# Interface mutations in a minibinder against an LtfC/p132/Gp6 beta-sandwich domain-containing protein

The target is the LtfC/p132/Gp6 beta-sandwich domain-containing protein from Mycolicibacter.

Target sequence: MAIIYIVPRPAGARDDEDDKTRYVVSLTRNADCMFTIRAIDPDTSQPADWNCDVWVYVGLPGGKEQKVVATVTGSDAVVRIESEVGNQVKEGAAWQAVRSLPGSPLSLETPLMVGSFERADGGVPRV

Starting binder sequence: SAKILIAEIKSIGDPELIKKFNEEFIKAFYKFQREHGGVVSEEEFDEIQYRVAKRVLEEYRAAQ

Predicted starting complex, target first:
């Protein structure tokens, strides 16, 4: 299981666009893809509860995207991309994670990170 | 493991030491994660914490 750690930005903070290619998730044809986004509290340097919904938008061909809602348990937001979706994803396609903060009258979706996919169909493991 | 060194940092109780450790760890960790495609093992996470905790403690004690 791949783990990506993040210190969640305060609500309304800008994305760091220089970071978008640094979060690479590997896909293999006809397999589900799972990765965990783990929140870190910068004041303790330890995992911290999300206490909110987290989801990922997966970039698909033709300018389309698929929303994948993460299963949140404590500090871990587990993203599962079904193989039917993952098979459609091209090399270098983007994904974006967001969190949904409770709010009045509506929730506030704030960016967490942007990443990319690599096709590892018969590919080399990360070193 | 890093747990022993982190416990030592907490037991000293100096807020500036704790703050320095947390800031240095987060900076070092993000640098490592960025350079390695965003995925970090729990072992790598612990190793980075260990190295930063050790350095920060050594610098702190040398300055006392």
């Amino acid at each position: 299981m791949a783990i990506i750690y993040i210190v969640p930005r305060p609500a309304g903070a800008r994305d760091d666009e220089d970071d978008k290619t640094r979060y690479v998730v590997s896909l293999t044809r006809n397999a589900d893809c799972m990765f965990t986004i783990r929140a870190i509290d910068p004041d303790t340097s330890q995992p911290a509860d999300w206490n909110c919904d987290v989801w990922v938008y997966v970039g698909l061909p033709g300018g389309k995207e698929q929303k994948v809602v993460a299963t949140v348990t404590g500090s871990d937001a587990v993203v599962r991309i079904e193989s039917e979706v993952g098979n459609q994803v091209k090399e270098g396609a983007a994904w974006q994670a967001v969190r949904s903060l409770p709010g009045s009258p509506l929730s506030l979706e704030t960016p967490l990170m942007v990443g990319s996919f690599e096709r590892a169909d018969g590919g080399v493991p990360r070193v | 493991s890093a747990k022993i060194l982190i416990a030592e940092i907490k037991s000293i109780g100096d807020p500036e030491l704790i703050k320095k450790f947390n800031e240095e760890f987060i900076k070092a960790f993000y640098k490592f994660q960025r350079e390695h495609g965003g995925v970090v093992s729990e072992e790598e996470f612990d190793e980075i914490q260990y190295r930063v905790a050790k350095r920060v403690l050594e610098e702190y004690r040398a300055a006392q």

Every structure and every effect on binding reported here is computed, the effects coming from a structure prediction model's assessment of the modelled interface; nothing was measured.

## E42S

The first variant replaces the glutamate at position 42 of the binder, in helix 3, with serine. The mutation is predicted to be deleterious, and the starting design remains the running best. E42 lies against the target's I3 and forms a salt bridge with the target's R38. With S42 the model is too unsure of the complex for its new contacts to be read. The likely reason is charge: serine is short and neutral, so it cannot pair with the positive R38 as glutamate does.

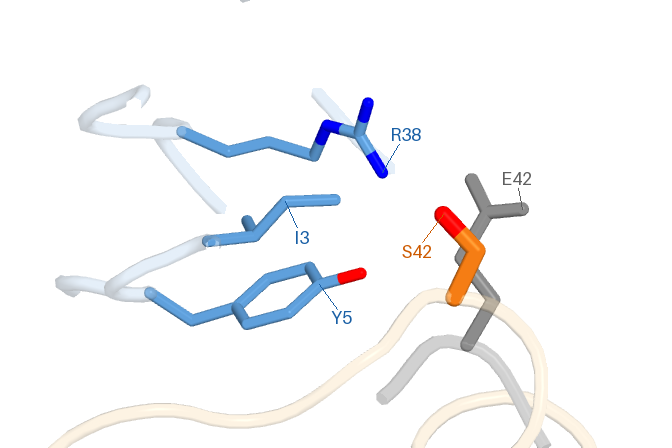
Close-up of E42S, with the old side chain in gray, the new one in orange and target residues I3, Y5 and R38 in blue. The close-ups each come from a single predicted structure, whose polar contacts are dashed; the text goes by what most predictions agree on, which may be fewer bonds.

## G37D

This variant puts aspartate in place of G37, in the loop between helices 2 and 3 of the binder. It is predicted to be neutral, scoring about level with the running best, and it is not carried forward. The backbone of G37 hydrogen-bonds with the backbone of the target's V24. D37 keeps that bond, and its side chain also rests against V24. The unchanged backbone bond probably accounts for the small effect, since the added side chain brings no visible gain.

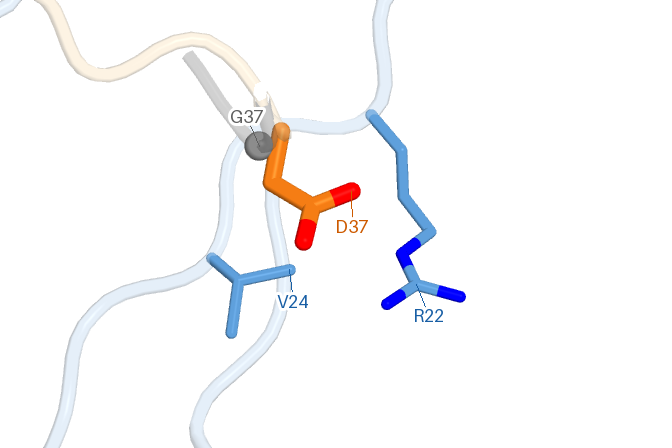
Close-up of G37D beside target residues R22 and V24.

## Q33R

Here Q33, in helix 2 of the binder, becomes arginine. The variant scores below the running best, which stays as it was. Q33 uses its side chain to hydrogen-bond to the backbone of the target's Y5, and it also lies against that tyrosine. No reliable contacts can be read for R33, because the modelled complex is uncertain. Arginine is larger than glutamine and carries a positive charge, and one or both of these differences may disturb a spot where a neutral amide fits.

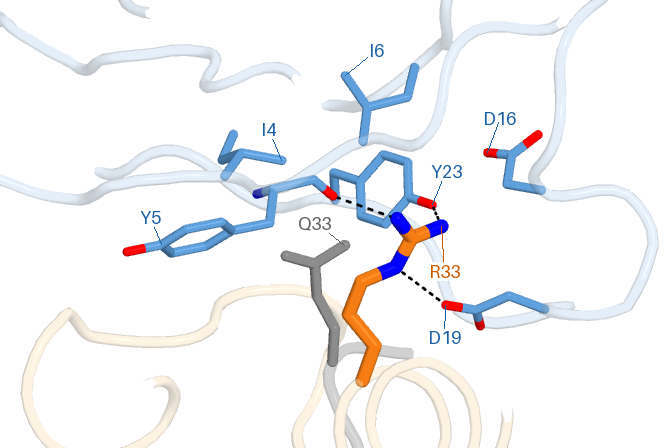
Close-up of Q33R with target residues I4, Y5, I6, D16, D19 and Y23.

## F29M

In this variant methionine replaces F29, a helix 2 residue of the binder that faces the target's Y5. The modelled interaction gets much stronger, and F29M becomes the running best. Both side chains sit against Y5, so the contact itself is not new. Elsewhere, the backbone hydrogen bond between the binder's G38 and the target's R22 disappears, a loss that evidently does not outweigh the gain. The listed contacts do not explain why the improvement is so large.

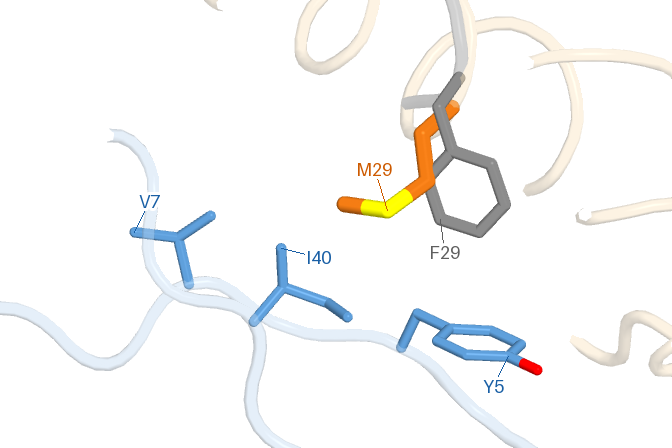
Close-up of F29M with target residues Y5, V7 and I40.

## E42Q

Position 42 is now changed to glutamine, which is close to glutamate in size but has no charge. Predicted affinity falls, and E42 is kept. Q42 still forms a hydrogen bond to the target's R38, but the salt bridge is gone, and so is the contact with the target's I3. Because glutamine preserves much of the size and polarity of glutamate, the result suggests that the negative charge itself matters opposite R38. The weaker prediction for E42S fits the same reading.

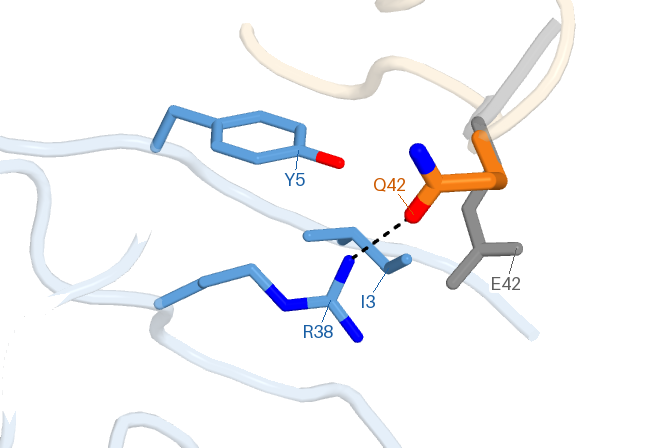
Close-up of E42Q with target residues I3, Y5 and R38.

## R34V

This variant exchanges R34, near the end of helix 2 in the binder, for valine. It is predicted to be deleterious and is not carried forward. In the running best, R34 lies along the target's K20; V34 touches the target's T21 instead. Removing a positive charge from beside a lysine might have been expected to help, yet the score drops. A plausible reason is size, as valine is much shorter than arginine and gives up the contact with K20.

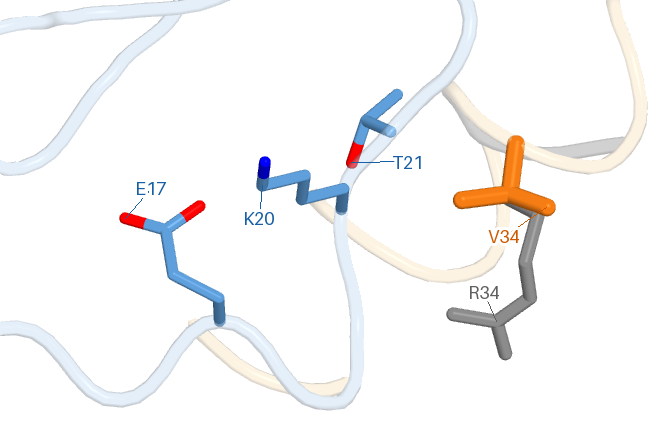
Close-up of R34V with target residues E17, K20 and T21.

## F21L

Leucine takes the place of F21, on helix 2 of the binder at the edge of the interface. The variant scores below the running best, so F21 stays. The phenylalanine only grazes the target's S45, and L21 has no lasting contact with the target at all. The binder's Q49, in helix 3, also loses its side-chain hydrogen bond to the backbone of S45. Leucine is smaller than phenylalanine and not aromatic, which may leave this edge less well covered.

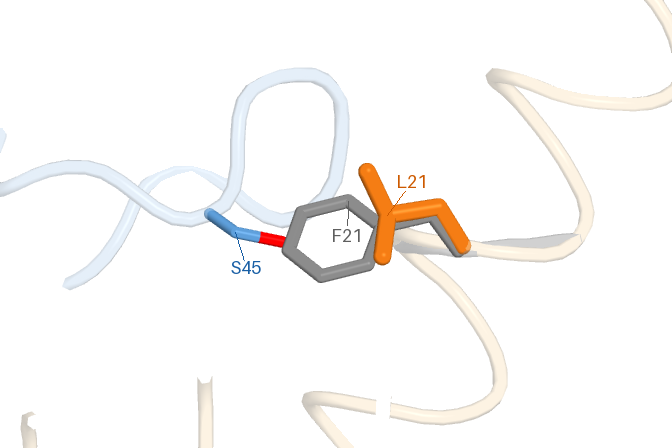
Close-up of F21L with target residue S45.

## Q33Y/G37L

Two mutations are made together: Q33 in helix 2 becomes tyrosine, and G37 in the following loop becomes leucine. The modelled interaction gets much weaker, and neither mutation is kept. Before the change, the Q33 side chain hydrogen-bonds to the backbone of the target's Y5 and lies against that residue, while the backbone of G37 bonds with that of V24. The new complex is too uncertain for contacts to be assigned to Y33 or L37. Both new side chains are bulkier than the old ones, which may be the problem, but the pair does not show which mutation does the harm.

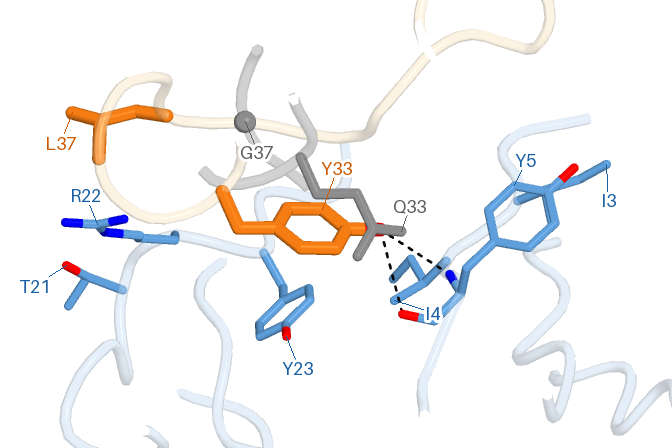
Close-up of Q33Y/G37L with target residues I3, I4, Y5, T21, R22 and Y23.

## I26S

I26, in helix 2 of the binder, is replaced by serine. This mutation is predicted to be strongly deleterious, and the running best is unchanged. I26 is a greasy side chain resting against the target's V7 and P42, both nonpolar. With S26 the model no longer gives a dependable arrangement from which contacts could be read. Serine is small and polar, so the likely cost is the loss of hydrophobic contact with V7 and P42.

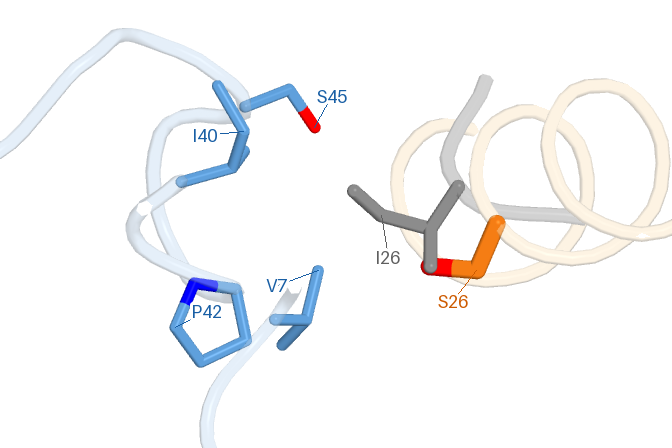
Close-up of I26S with target residues V7, I40, P42 and S45.

## V39I/V40M

This variant changes two neighbouring loop residues of the binder, V39 to isoleucine and V40 to methionine. It scores above the running best and replaces it, so both mutations are carried forward. V39 touches the target's A2, whereas I39 reaches I4. M40 keeps what V40 had: a backbone hydrogen bond with the target's I3 and contact with the side chain of Y5. Both replacements are larger but still hydrophobic, which probably suits this nonpolar stretch of the target. The two were made together, so the gain cannot be assigned to either one.

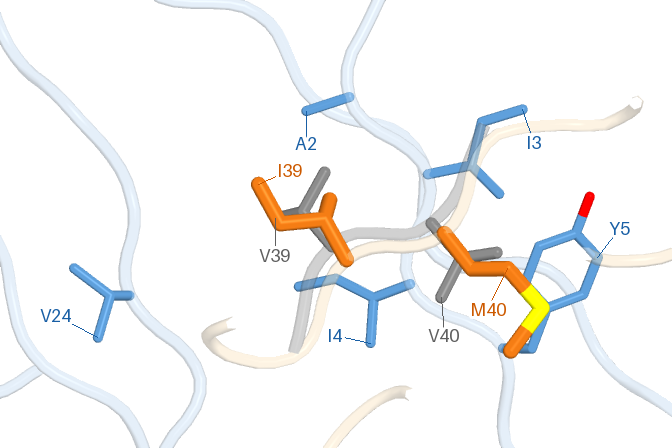
Close-up of V39I/V40M with target residues A2, I3, I4, Y5 and V24.

## M29L/F45S

Two mutations are combined again: M29 in helix 2 becomes leucine, and F45 in helix 3 becomes serine. Predicted affinity falls sharply, and the running best stands. L29 still sits against the target's Y5. F45 covers Y5 and I40 of the target; the serine that replaces it touches only Y5, to which it also hydrogen-bonds. The binder's I26 picks up I40 and its Q33 picks up I4, but N22 loses D43 and Q49 loses its hydrogen bond to the backbone of the target's S45. Swapping a large aromatic for a small polar residue may contribute, though this variant does not separate the two mutations.

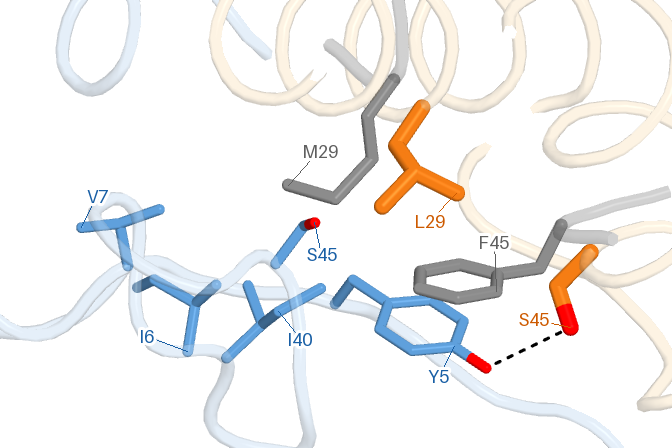
Close-up of M29L/F45S with target residues Y5, I6, V7, I40 and S45.

## M29L

This variant makes the leucine change at position 29 alone, leaving F45 in place. It scores far below the running best, and M29 is retained. The leucine mutation is therefore damaging by itself, and the previous result says little about F45S. L29 rests against the target's Y5 just as M29 does, and no other contact is seen to change. The contacts do not account for the size of the drop.

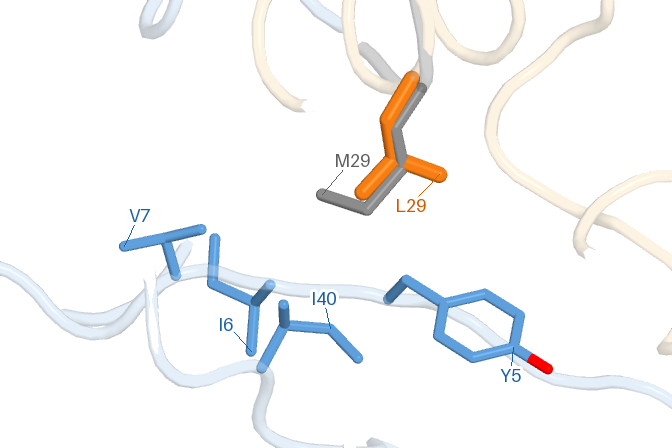
Close-up of M29L with target residues Y5, I6, V7 and I40.

## N22S

Serine replaces N22, which lies in helix 2 of the binder and faces the target's loop at D43 and T44. The mutation is predicted to be strongly deleterious and is dropped. The N22 side chain hydrogen-bonds to the backbone of D43 and to S45, and it also lies against D43 and T44. S22 keeps both hydrogen bonds and adds one to the backbone of P42, while the binder's Y30 gains contact with D18. What disappears is the contact with the sides of D43 and T44, so serine's smaller size is the likeliest explanation.

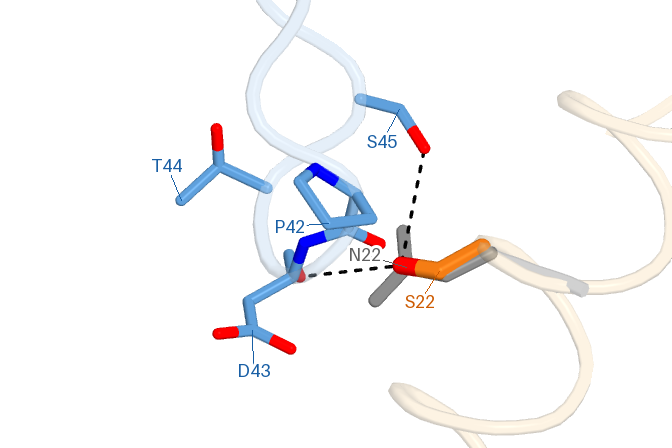
Close-up of N22S with target residues P42, D43, T44 and S45.

## F25M/M40R

F25 in helix 2 becomes methionine, and M40 in the loop becomes arginine. The modelled interaction is much weaker than in the running best, which remains in place. M25 still lies against the target's S45, as F25 does. R40, however, loses both the backbone hydrogen bond with the target's I3 and the contact with Y5, and only grazes M1. Other contacts shift too: G37 loses its backbone bond with V24, E42 loses I3 and F45 loses I40, while I26, M29 and Y30 of the binder gain S45, I40 and I6 respectively. A charged side chain is a poor match for the nonpolar surroundings of position 40, which may be part of the cause, but the effect of F25M is not isolated.

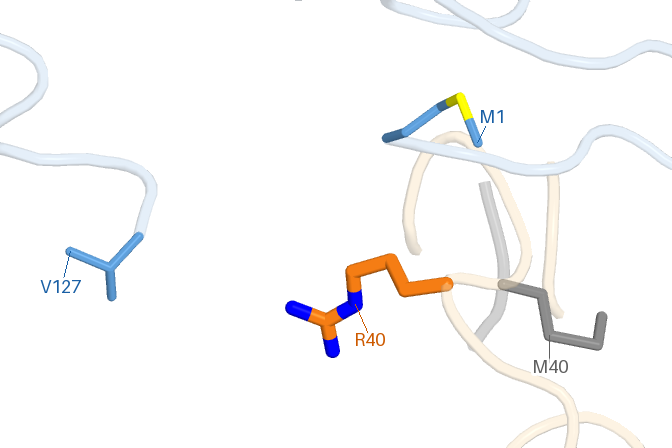
Close-up of M40R from the F25M/M40R variant, with the old binder laid onto the new pose and target residues M1 and V127 drawn.

## G38I

Isoleucine is introduced at G38, in the binder loop beside the target's strand residues. The variant is predicted to be deleterious, and the glycine stays. G38 has only light contact with the target, spread over I3, I4, T21, R22 and Y23. I38 sits firmly against Y23 and V24, so the score falls even though the side chain touches more of the target. Its bulk may be hard to accommodate where glycine has no side chain at all.

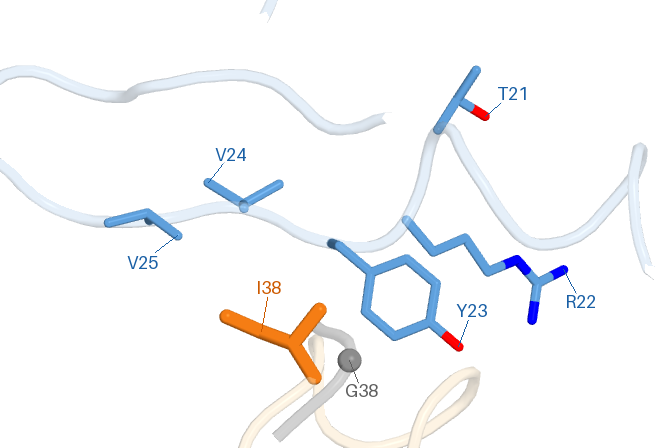
Close-up of G38I with target residues T21, R22, Y23, V24 and V25.

## M29F

This variant returns position 29 to the phenylalanine of the starting design, now alongside I39 and M40. Predicted affinity drops by a large margin, and M29 is kept. F29 again lies against the target's Y5, but neighbouring contacts in helix 2 are lost: I26 no longer touches V7, Y30 loses its side-chain hydrogen bond to the backbone of V7, and Q33 comes away from Y5. The larger aromatic ring may crowd these neighbours. The result agrees with the earlier gain from F29M.

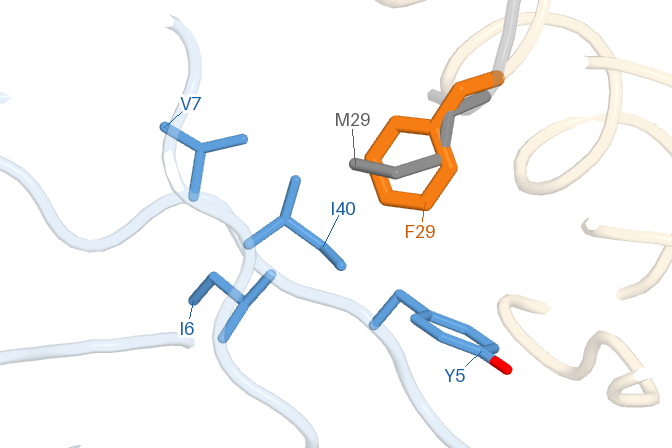
Close-up of M29F with target residues Y5, I6, V7 and I40.

## M29T

Position 29 is next changed to threonine. The mutation is predicted to be strongly deleterious, leaving the running best as it was. M29 sits squarely against the target's Y5, whereas T29 makes only slight contact with Y5 and I40. The binder's I26 gains I40 and its Y30 gains I6, but these additions do not rescue the score. Threonine is shorter and more polar than methionine, which probably explains the lost contact with Y5.

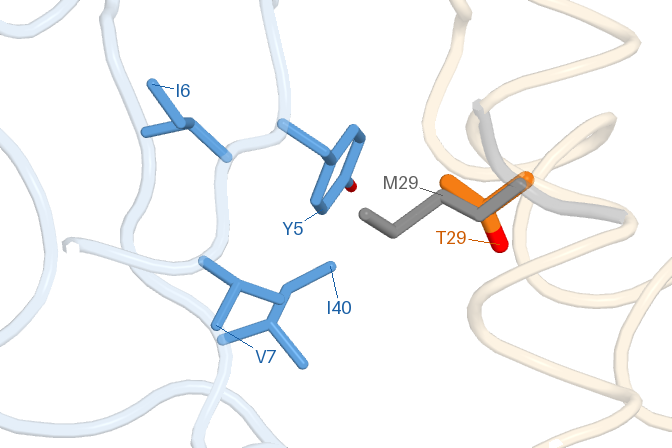
Close-up of M29T with target residues Y5, I6, V7 and I40.

## Q33N

This variant shortens Q33 to asparagine, keeping the amide group. It scores above the running best and takes its place. The N33 side chain retains the hydrogen bond to the backbone of the target's Y5, but it now lies against T21 rather than Y5. The binder's M29 also gains contact with the target's I6. A smaller amide seems to preserve the polar contact while leaving more room for its neighbours, though that is only an inference.

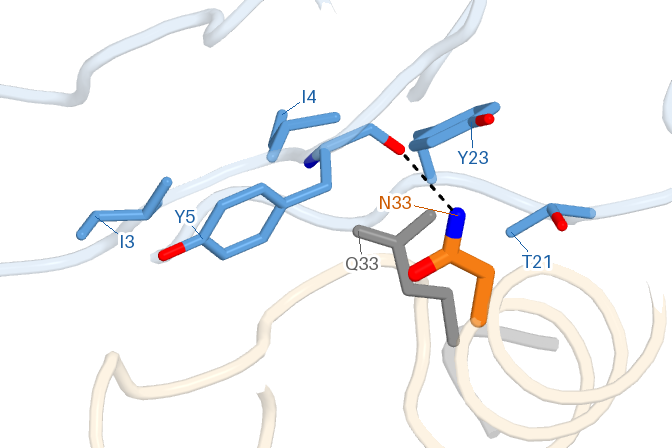
Close-up of Q33N with target residues I3, I4, Y5, T21 and Y23.

## The overall best design

The best design overall is the last running best, which carries F29M/Q33N/V39I/V40M relative to the start. Its predicted affinity is far above that of the starting design, and its modelled interface is confident. Whether it binds in reality is unknown.

Final binder sequence: SAKILIAEIKSIGDPELIKKFNEEFIKAMYKFNREHGGIMSEEEFDEIQYRVAKRVLEEYRAAQ

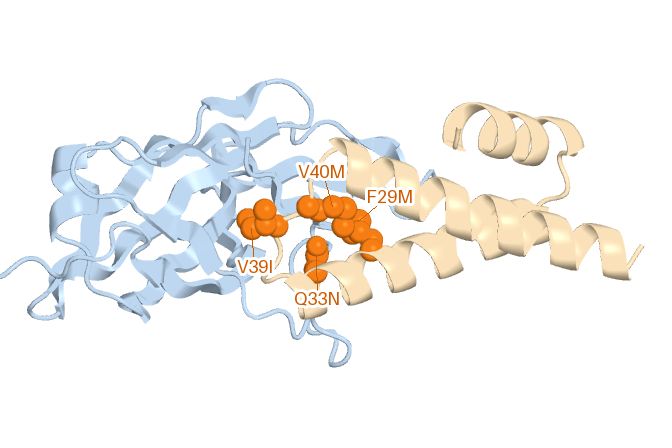
The whole final complex, with the target in pale blue, the binder in pale orange and the side chains that differ from the start as orange spheres.

## What this target wants from a binder

The predictions favor a helix 2 that presents a mostly hydrophobic face with a few well-placed polar groups. Position 29, against the target's Y5, is the most sensitive position explored: methionine scores far above phenylalanine, leucine and threonine, although contact with Y5 alone does not explain why. Position 26 favors a greasy side chain such as isoleucine against V7 and P42, and serine there is costly.

Polar positions need the right size as well as the right chemistry. Position 22 favors asparagine, which both hydrogen-bonds and fills space beside D43 and T44; serine keeps the bonds and still scores far lower. Position 33 favors a compact, neutral amide that reaches the backbone of Y5, with asparagine ahead of glutamine and arginine behind both. Position 42 favors glutamate, whose negative charge pairs with the target's R38. At the edges of helix 2, phenylalanine at 21 and arginine at 34 score above the smaller leucine and valine.

In the loop, isoleucine at 39 and methionine at 40 are favored as a pair next to the target's A2, I3, I4 and Y5. Position 38 is best left as glycine, while position 37 tolerates aspartate. Evidence is weaker for leucine at 37, tyrosine at 33, methionine at 25, arginine at 40 and serine at 45, because each was tried only alongside another mutation.

The main things to avoid are small polar residues where the binder meets V7, P42 or Y5, the loss of negative charge opposite R38, and added bulk at G38. More contact is not a reliable guide by itself: G38I gains contacts and scores lower, while Q33N gives up one with Y5 and scores higher.